# Mutating a minibinder against a Rhodobacterales porin

The target was a porin from Rhodobacterales, possibly a single domain of it.

Target sequence: MQKIAKTAMLSMAFALSASYVTAGPDQVSILLGSHHVGATRTFEEVNPGLFLTWTEVAIGQRLDLTVGAFRNSYGDGSVAVSGVYPLYRTQDWGFDLFAGVAWYPGNGDQFNHAVDDMVPLGGVQMRYRNLFIQALPGGGNAVDATLTYGLTFPLN

Starting binder: NEEEEKKAEESITQSIEKALAFILLLKVLGGHFARRKNSIEDIRKEGKEEGEDEDEVEKKIKEVLKQSIKNVAEILFYYLLILAMVDQAIAEIQ

Computed backbone of the complex, before any changes:
């Protein structure tokens, strides 16, 4: 059986090759900050980040792909890849599920389920016009839940 | 008729969104209470190991419980905000 890491890298390379012939991303999002509910330590809550989303890329055109980079709650740079499953979208509103992984360099030990510095994340995402909010259950030793917020814009 | 089918689909979607918000609430509260339990156990263990007075240990535990009530109230407040956003999205479609 091939190692999961090699299979994931080959799948990523294949997906990136297919994306080369596809139009650019459908959305850009700017992460601004976060609020850590029930925190037992101090977290960085100014979290500038940039995320790109390609809509309707998998699972019968019902799954979006988001990739981005941001300043994490430990003051370091992170990257994340997530799938977004829309439940309800109108011109003004969105309600989505999302799940993915993020790389938290040097901080994987802060999370209950990390493998090295790779951290699973997920929750719900809501949008009103160009504002978005995410709510995530706490994945670590020192927080109950995290709320994130920022701006999102269509590119098409 | 298509209008009645659209309203039924929106009602089902709203119910699913509320159910998922409730599941998120349960996961967050479950994590909170697990962390609270561990914190109280750590306070008792450290109190035994350091020979602390039982009144001092009980004082530390009471502070954890007071903070827990505040945290639970905040979690419930955000849950209710999520529900209000779901309701507002449907109201604007009318």
């Amino acid at each position: 059986m091939q190692k999961i890491a090699k299979t994931a890298m080959l799948s990523m390379a294949f997906a990136l090759s297919a994306s080369y012939v596809t139009a650019g991303p459908d959305q850009v999002s700017i992460l601004l900050g976060s609020h850590h509910v029930g925190a037992t330590r101090t977290f960085e809550e100014v979290n500038p980040g940039l995320f790109l989303t390609w809509t309707e890329v998998a699972i019968g055109q019902r799954l979006d792909l988001t990739v981005g980079a941001f300043r994490n709650s430990y003051g370091d740079g992170s990257v994340a890849v997530s799938g977004v499953y829309p439940l309800y979208r109108t011109q003004d509103w969105g309600f989505d599920l999302f799940a993915g992984v993020a790389w938290y360099p040097g901080n994987g030990d802060q999370f209950n389920h990390a493998v090295d510095d790779m951290v699973p994340l997920g929750g719900v995402q809501m949008r009103y016009r160009n504002l978005f909010i995410q709510a995530l259950p706490g994945g670590g030793n020192a927080v109950d839940a995290t709320l994130t917020y920022g701006l999102t814009f269509p590119l098409n | 008729n298509e209008e009645e089918e659209k309203k039924a689909e929106e009602s089902i979607t709203q119910s699913i969104e509320k159910a998922l918000a409730f599941i998120l609430l349960l996961k967050v509260l479950g994590g909170h209470f697990a962390r609270r339990k561990n914190s109280i156990e750590d306070i008792r263990k450290e109190g035994k190991e350091e020979g602390e007075d039982e009144d001092e240990v009980e004082k530390k535990i009471k502070e954890v419980l007071k903070q827990s009530i505040k945290n639970v109230a905040e979690i419930l407040f955000y849950y209710l905000l999520i529900l209000a956003m779901v309701d507002q999205a449907i109201a604007e479609i009318q």

Nothing was measured in the laboratory: all structures and effects on binding were a model's predictions.

## 1. E17→S and V28→M

Together, E17→S and V28→M were predicted to weaken binding greatly relative to the starting template. In the binder's first helix, E17 had rested against target L87, Y88 and F95, and V28 against target P137, D144 and A145. Serine may have covered too little surface, or methionine may have crowded its site, but the mutant could not be placed reliably on the target.

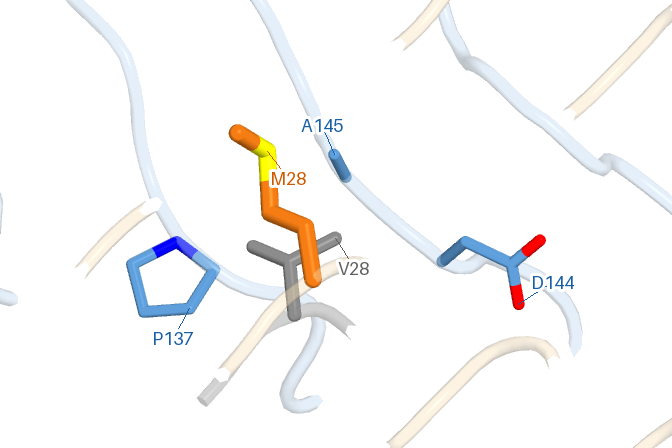
V28→M beside target P137, D144 and A145, with the old side chain gray, the new one orange and target residues blue. In every panel, a dashed line is a polar contact in that particular model; the description keeps to bonds found in a majority of the models.

## 2. Y78→D

The Y78→D mutant was expected to be a much weaker binder. Y78, in the binder's second helix, had lain across target strand residues H35, V37 and L147. No dependable complex emerged with aspartate, which probably put a small, charged group where a broad ring had covered largely nonpolar surface.

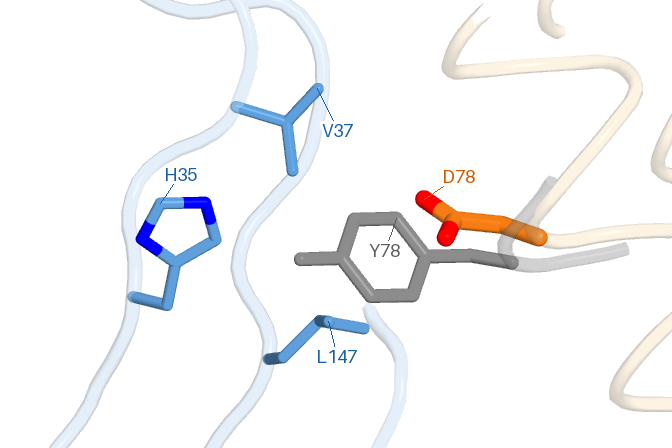
Y78→D, overlaid on the template's pose, with target H35, V37 and L147.

## 3. E17→I

E17→I was predicted to strengthen binding greatly. Isoleucine met the same target residues as glutamate, L87, Y88 and F95, while binder M85 and A89 gained contact with target F95. A branched hydrocarbon presumably suited this oily patch better than a carboxylate, which is costly to withdraw from water. This mutant became the template.

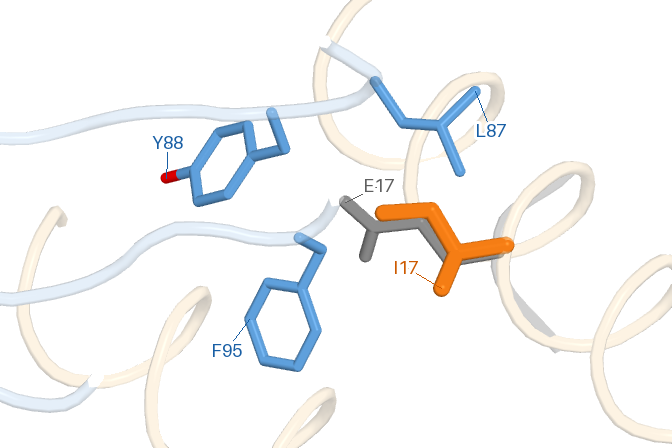
E17→I beside target L87, Y88 and F95.

## 4. R35→L and E92→L

Combining R35→L with E92→L was expected to hurt badly. Binder R35 had formed a salt bridge with target D144, hydrogen-bonded to the backbone of target N141, and touched that residue and nearby V143. Binder E92 had hydrogen-bonded to target W93, although close to the like charge of target D92. The mutant's placement was uncertain, but losing these polar bonds may have outweighed any relief from repulsion.

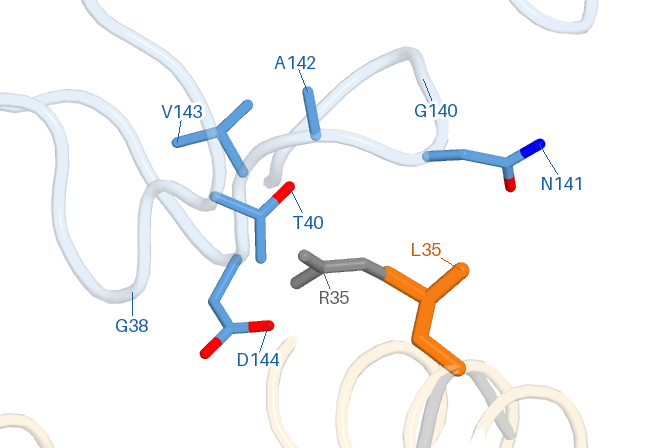
R35→L, overlaid on the template's pose, near target N141, V143 and D144.

## 5. L24→I

With L24→I, the design was predicted to bind worse. Both isomers reached from the first helix to target V124 and P137, although binder R35 lost its packing against target N141. The unchanged partners at the mutated site offered no clear explanation.

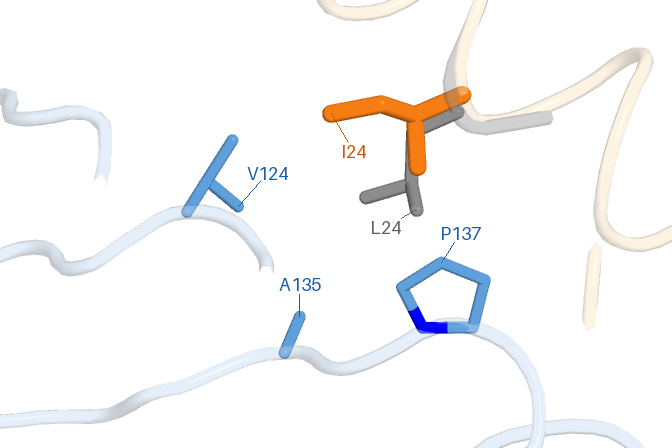
L24→I beside target V124, A135 and P137.

## 6. R35→Y

R35→Y alone was predicted to weaken binding sharply, and left the binding arrangement unresolved. Tyrosine could not replace arginine's salt bridge to target D144, and its stiff ring was probably less able to reach the backbone of target N141.

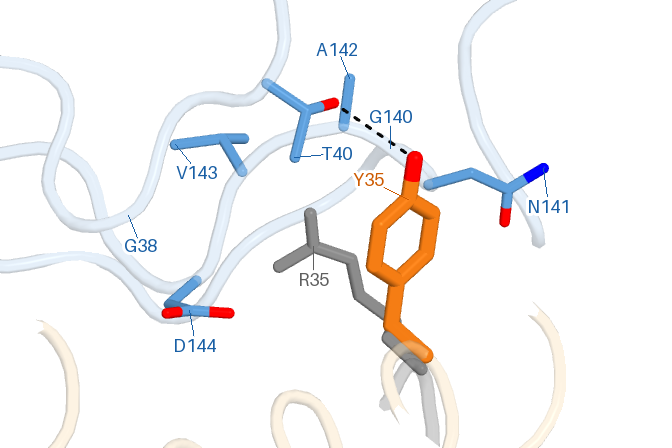
R35→Y near target N141, A142, V143 and D144.

## 7. K27→Y and A89→I

A far weaker binder was expected from K27→Y with A89→I. Binder Y27 kept lysine's contact with target P137, and binder I89 added target Y88 to alanine's partners, W93 and F95. However, binder L20 lost target L87 and L97, and binder L24 lost target V124. Extra bulk at either mutated site may have lifted part of the first helix away.

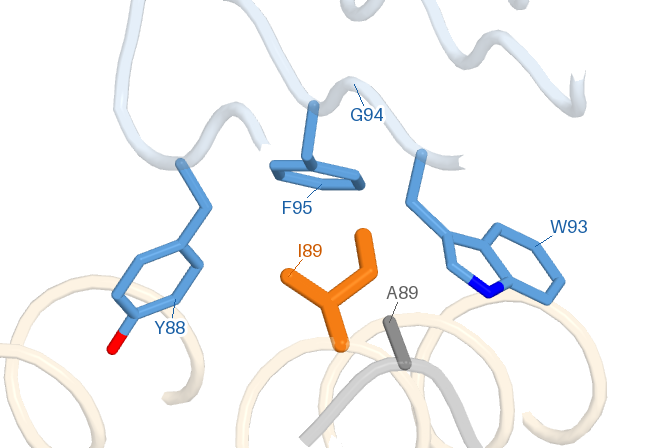
A89→I beside target Y88, W93 and F95.

## 8. E74→M and Y78→I

The mutant carrying E74→M and Y78→I was predicted to bind much worse. Binder E74 had hydrogen-bonded to target H35 and touched target V37, both also covered by binder Y78. Loss of the hydrogen bond, the ring or both could have been responsible; there was no trustworthy structure to consult.

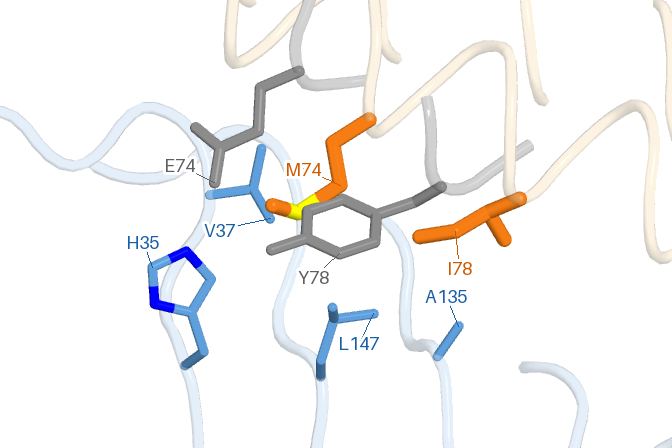
Y78→I and E74→M with target H35, V37, A135 and L147.

## 9. I93→L

I93→L was predicted to leave binding about the same. At the end of the second helix, leucine lay against target Y88 and T90 just as isoleucine had, suggesting that the exact branching mattered little there. The template was retained.

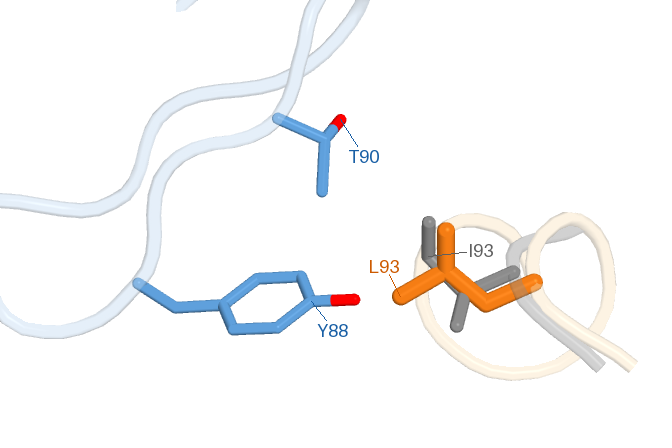
I93→L beside target Y88 and T90.

## 10. R35→N and R36→P

R35→N and R36→P were together expected to hurt severely, and yielded no convincing complex. Asparagine lacked the charge with which binder R35 had paired with target D144. Binder R36 had only grazed target T40, but proline, having no backbone amide hydrogen, could have disturbed the helix.

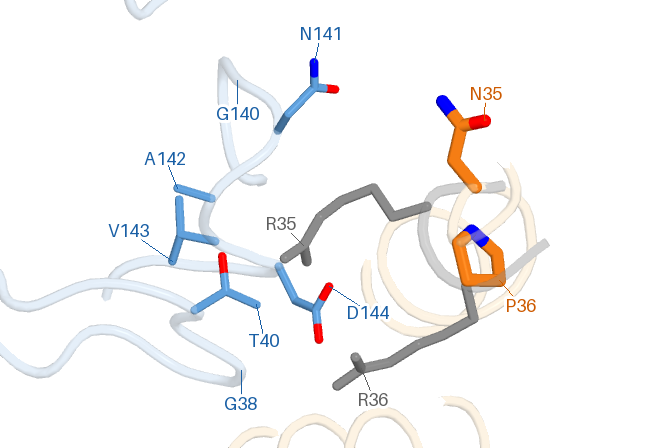
R35→N and R36→P, overlaid on the template's pose, near target T40, N141 and D144.

## 11. H32→R and I93→Y

Pairing H32→R with I93→Y was predicted to weaken binding greatly. Binder position 32 exchanged a hydrogen bond to target D144 for a salt bridge, and binder R36 also paired with that aspartate. Meanwhile, binder I75 lost target D144, binder R35 lost packing against target N141, and binder Y93 kept target T90 but not Y88. The added salt bridges evidently did not ensure a better fit, though neither mutation could be blamed alone.

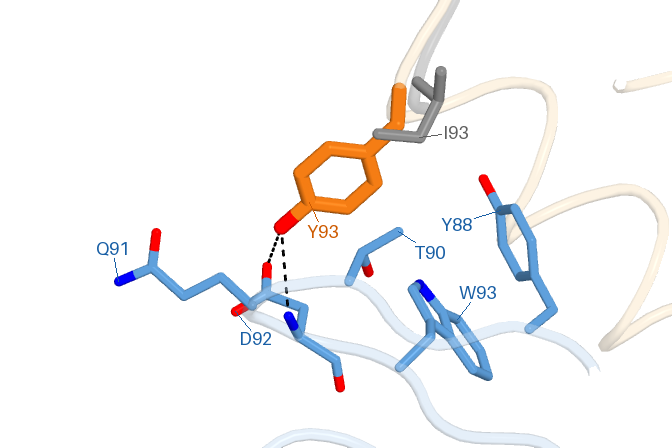
I93→Y near target Y88, T90, D92 and W93.

## 12. V28→A

Much worse binding was predicted for V28→A. Valine had nestled against target P137, D144 and A145, which alanine scarcely reached. Packing was also lost between binder R35 and target N141, and between binder I75 and target D144. Valine's methyl groups probably filled a space that helped seat both helices.

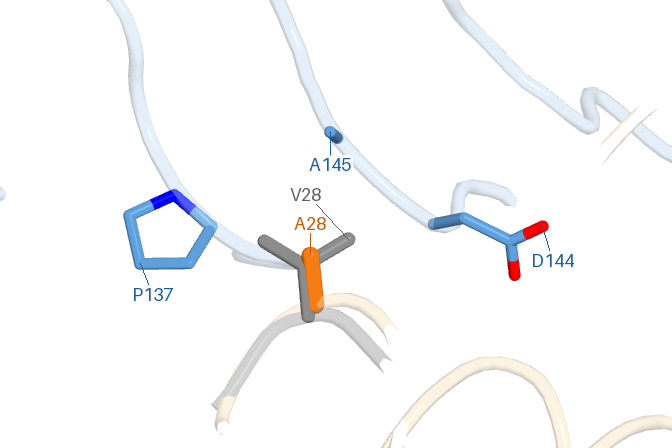
V28→A beside target P137, D144 and A145.

## 13. Y78→Q

Y78→Q was expected to give a far weaker binder, whose position on the target remained unclear. Neutral glutamine fared poorly, as aspartate had, so charge alone seemed an insufficient explanation. Both removed the ring that had covered target H35, V37 and L147.

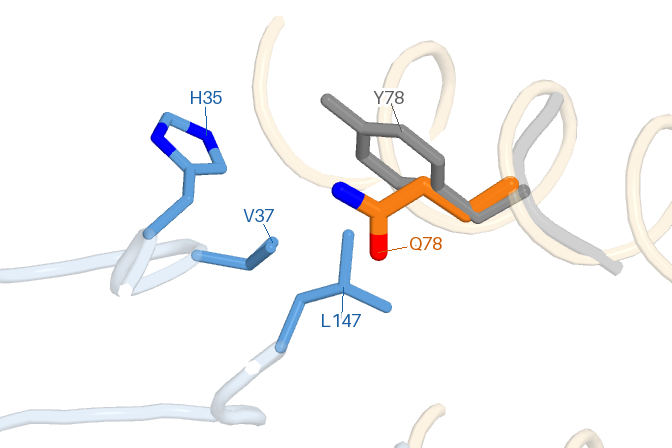
Y78→Q beside target H35, V37 and L147.

## 14. K27→I and I93→Q

With K27→I and I93→Q, the design was predicted to bind better. Binder I27 kept the contact with target P137, whose nonpolar ring may have suited isoleucine better than lysine. Binder Q93 touched target T90 but no longer Y88, and binder I17 lost target F95. The contacts did not show which mutation supplied the gain, and both were carried into the new template.

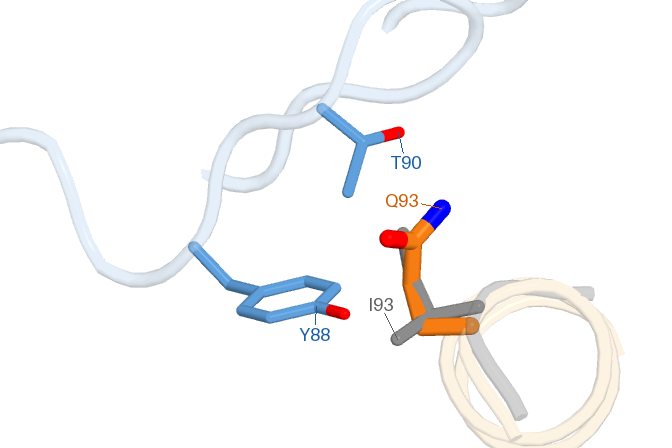
I93→Q beside target Y88 and T90.

## 15. I17→N and Y78→N

Introducing I17→N and Y78→N was expected to hurt greatly. Binder I17 had covered target L87 and Y88, and binder Y78 target H35, V37 and L147. No reliable arrangement was found for the mutant, whose small polar amides were probably poor matches for these largely hydrophobic patches.

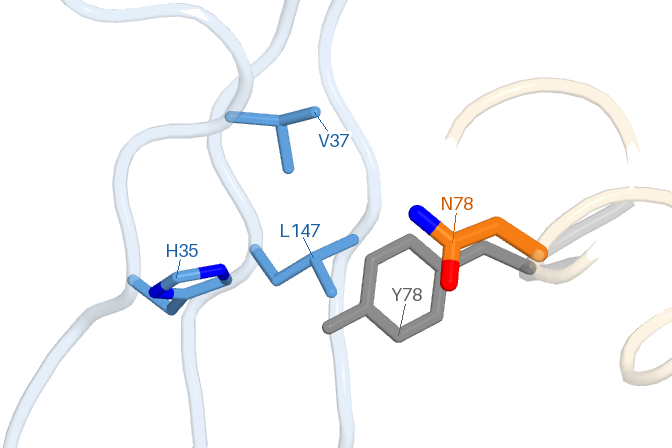
Y78→N, overlaid on the template's pose, with target H35, V37 and L147.

## 16. I82→F

The I82→F mutant was expected to bind about as well as the template. Phenylalanine kept isoleucine's contact with target M126 and also reached target F95, while binder N71 gained target G38. Binder M85, however, lost target F95, so the ring may merely have traded one contact for another. The mutation was not kept.

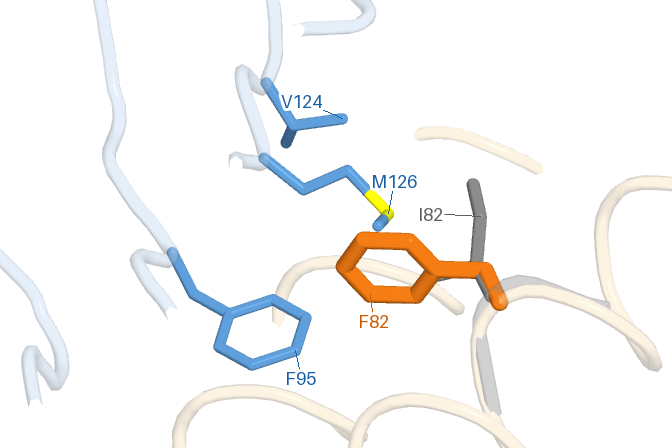
I82→F beside target F95, V124 and M126.

## 17. R35→Y and N71→Y

R35→Y with N71→Y was predicted to weaken binding severely, with no well-defined complex. Binder N71 had only brushed target G38 and D144, whereas binder R35 had touched target N141 and paired with target D144. Losing that salt bridge was a plausible cause, since R35→Y alone had fared similarly on the previous template.

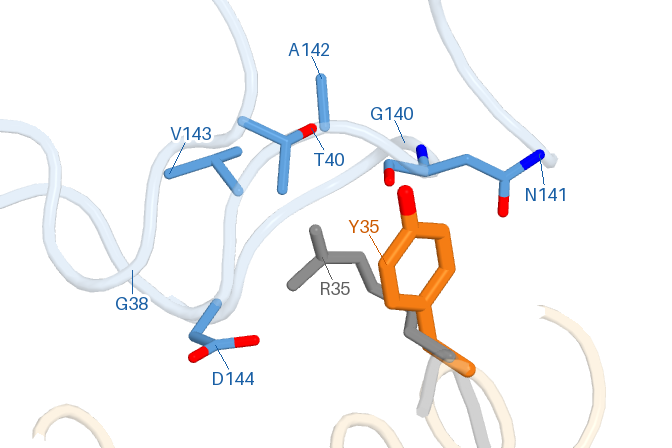
R35→Y, overlaid on the template's pose, near target G38, N141 and D144.

## 18. I75→L and V86→N

A weaker binder was expected from I75→L with V86→N. Binder position 75 shifted from target D144 to V37, binder N86 kept valine's contact with target F95, and binder I17 regained that ring. Either the shifted packing or a polar amide against an aromatic surface could have explained the decline. The template stayed unchanged.

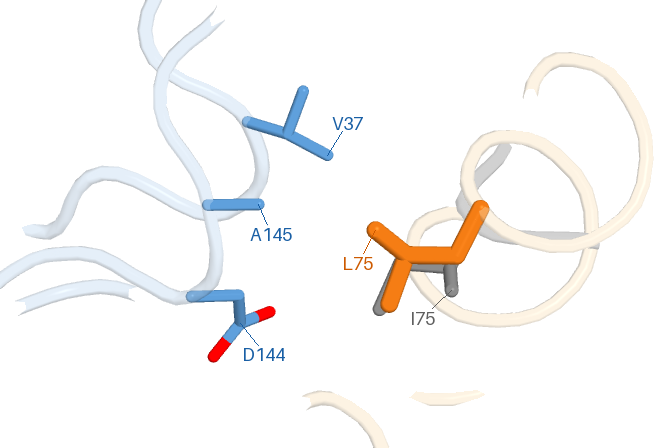
I75→L beside target V37, D144 and A145.

## The final design and the target's preferences

The best design was mutant 14, which carried E17→I, K27→I and I93→Q and was predicted to bind far better than the start.

Final binder: NEEEEKKAEESITQSIIKALAFILLLIVLGGHFARRKNSIEDIRKEGKEEGEDEDEVEKKIKEVLKQSIKNVAEILFYYLLILAMVDQAIAEQQ

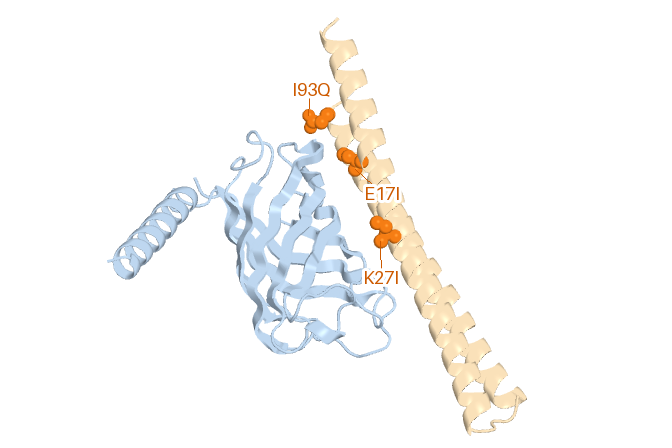
The final complex, with the target pale blue, the binder pale orange and side chains that differ from the start as orange spheres.

The predictions favored nonpolar side chains along the binder's first helix: I17 against target L87 and Y88, L20 against L87 and L97, and L24, I27 and V28 around target P137. Isoleucine at binder position 17 was the only gain traced to a single mutation. On the second helix, they favored aromatic Y78 over target H35, V37 and L147, while binder I82, M85, V86 and A89 covered the patch formed by target W93, F95 and M126.

Among polar contacts, they favored a long, positive side chain at binder position 35, paired with target D144. Hydrogen bonds from binder H32, E74 and E92 to target D144, H35 and W93, respectively, were retained but never tested separately. Binder positions 82 and 93 tolerated some variation.

The predictions argued against removing binder R35, replacing Y78 with smaller polar residues, shrinking V28, altering the branching of L24 or leaving glutamate at position 17. Added bulk and extra salt bridges were also disfavored where they came with a loss of packing across several existing sites.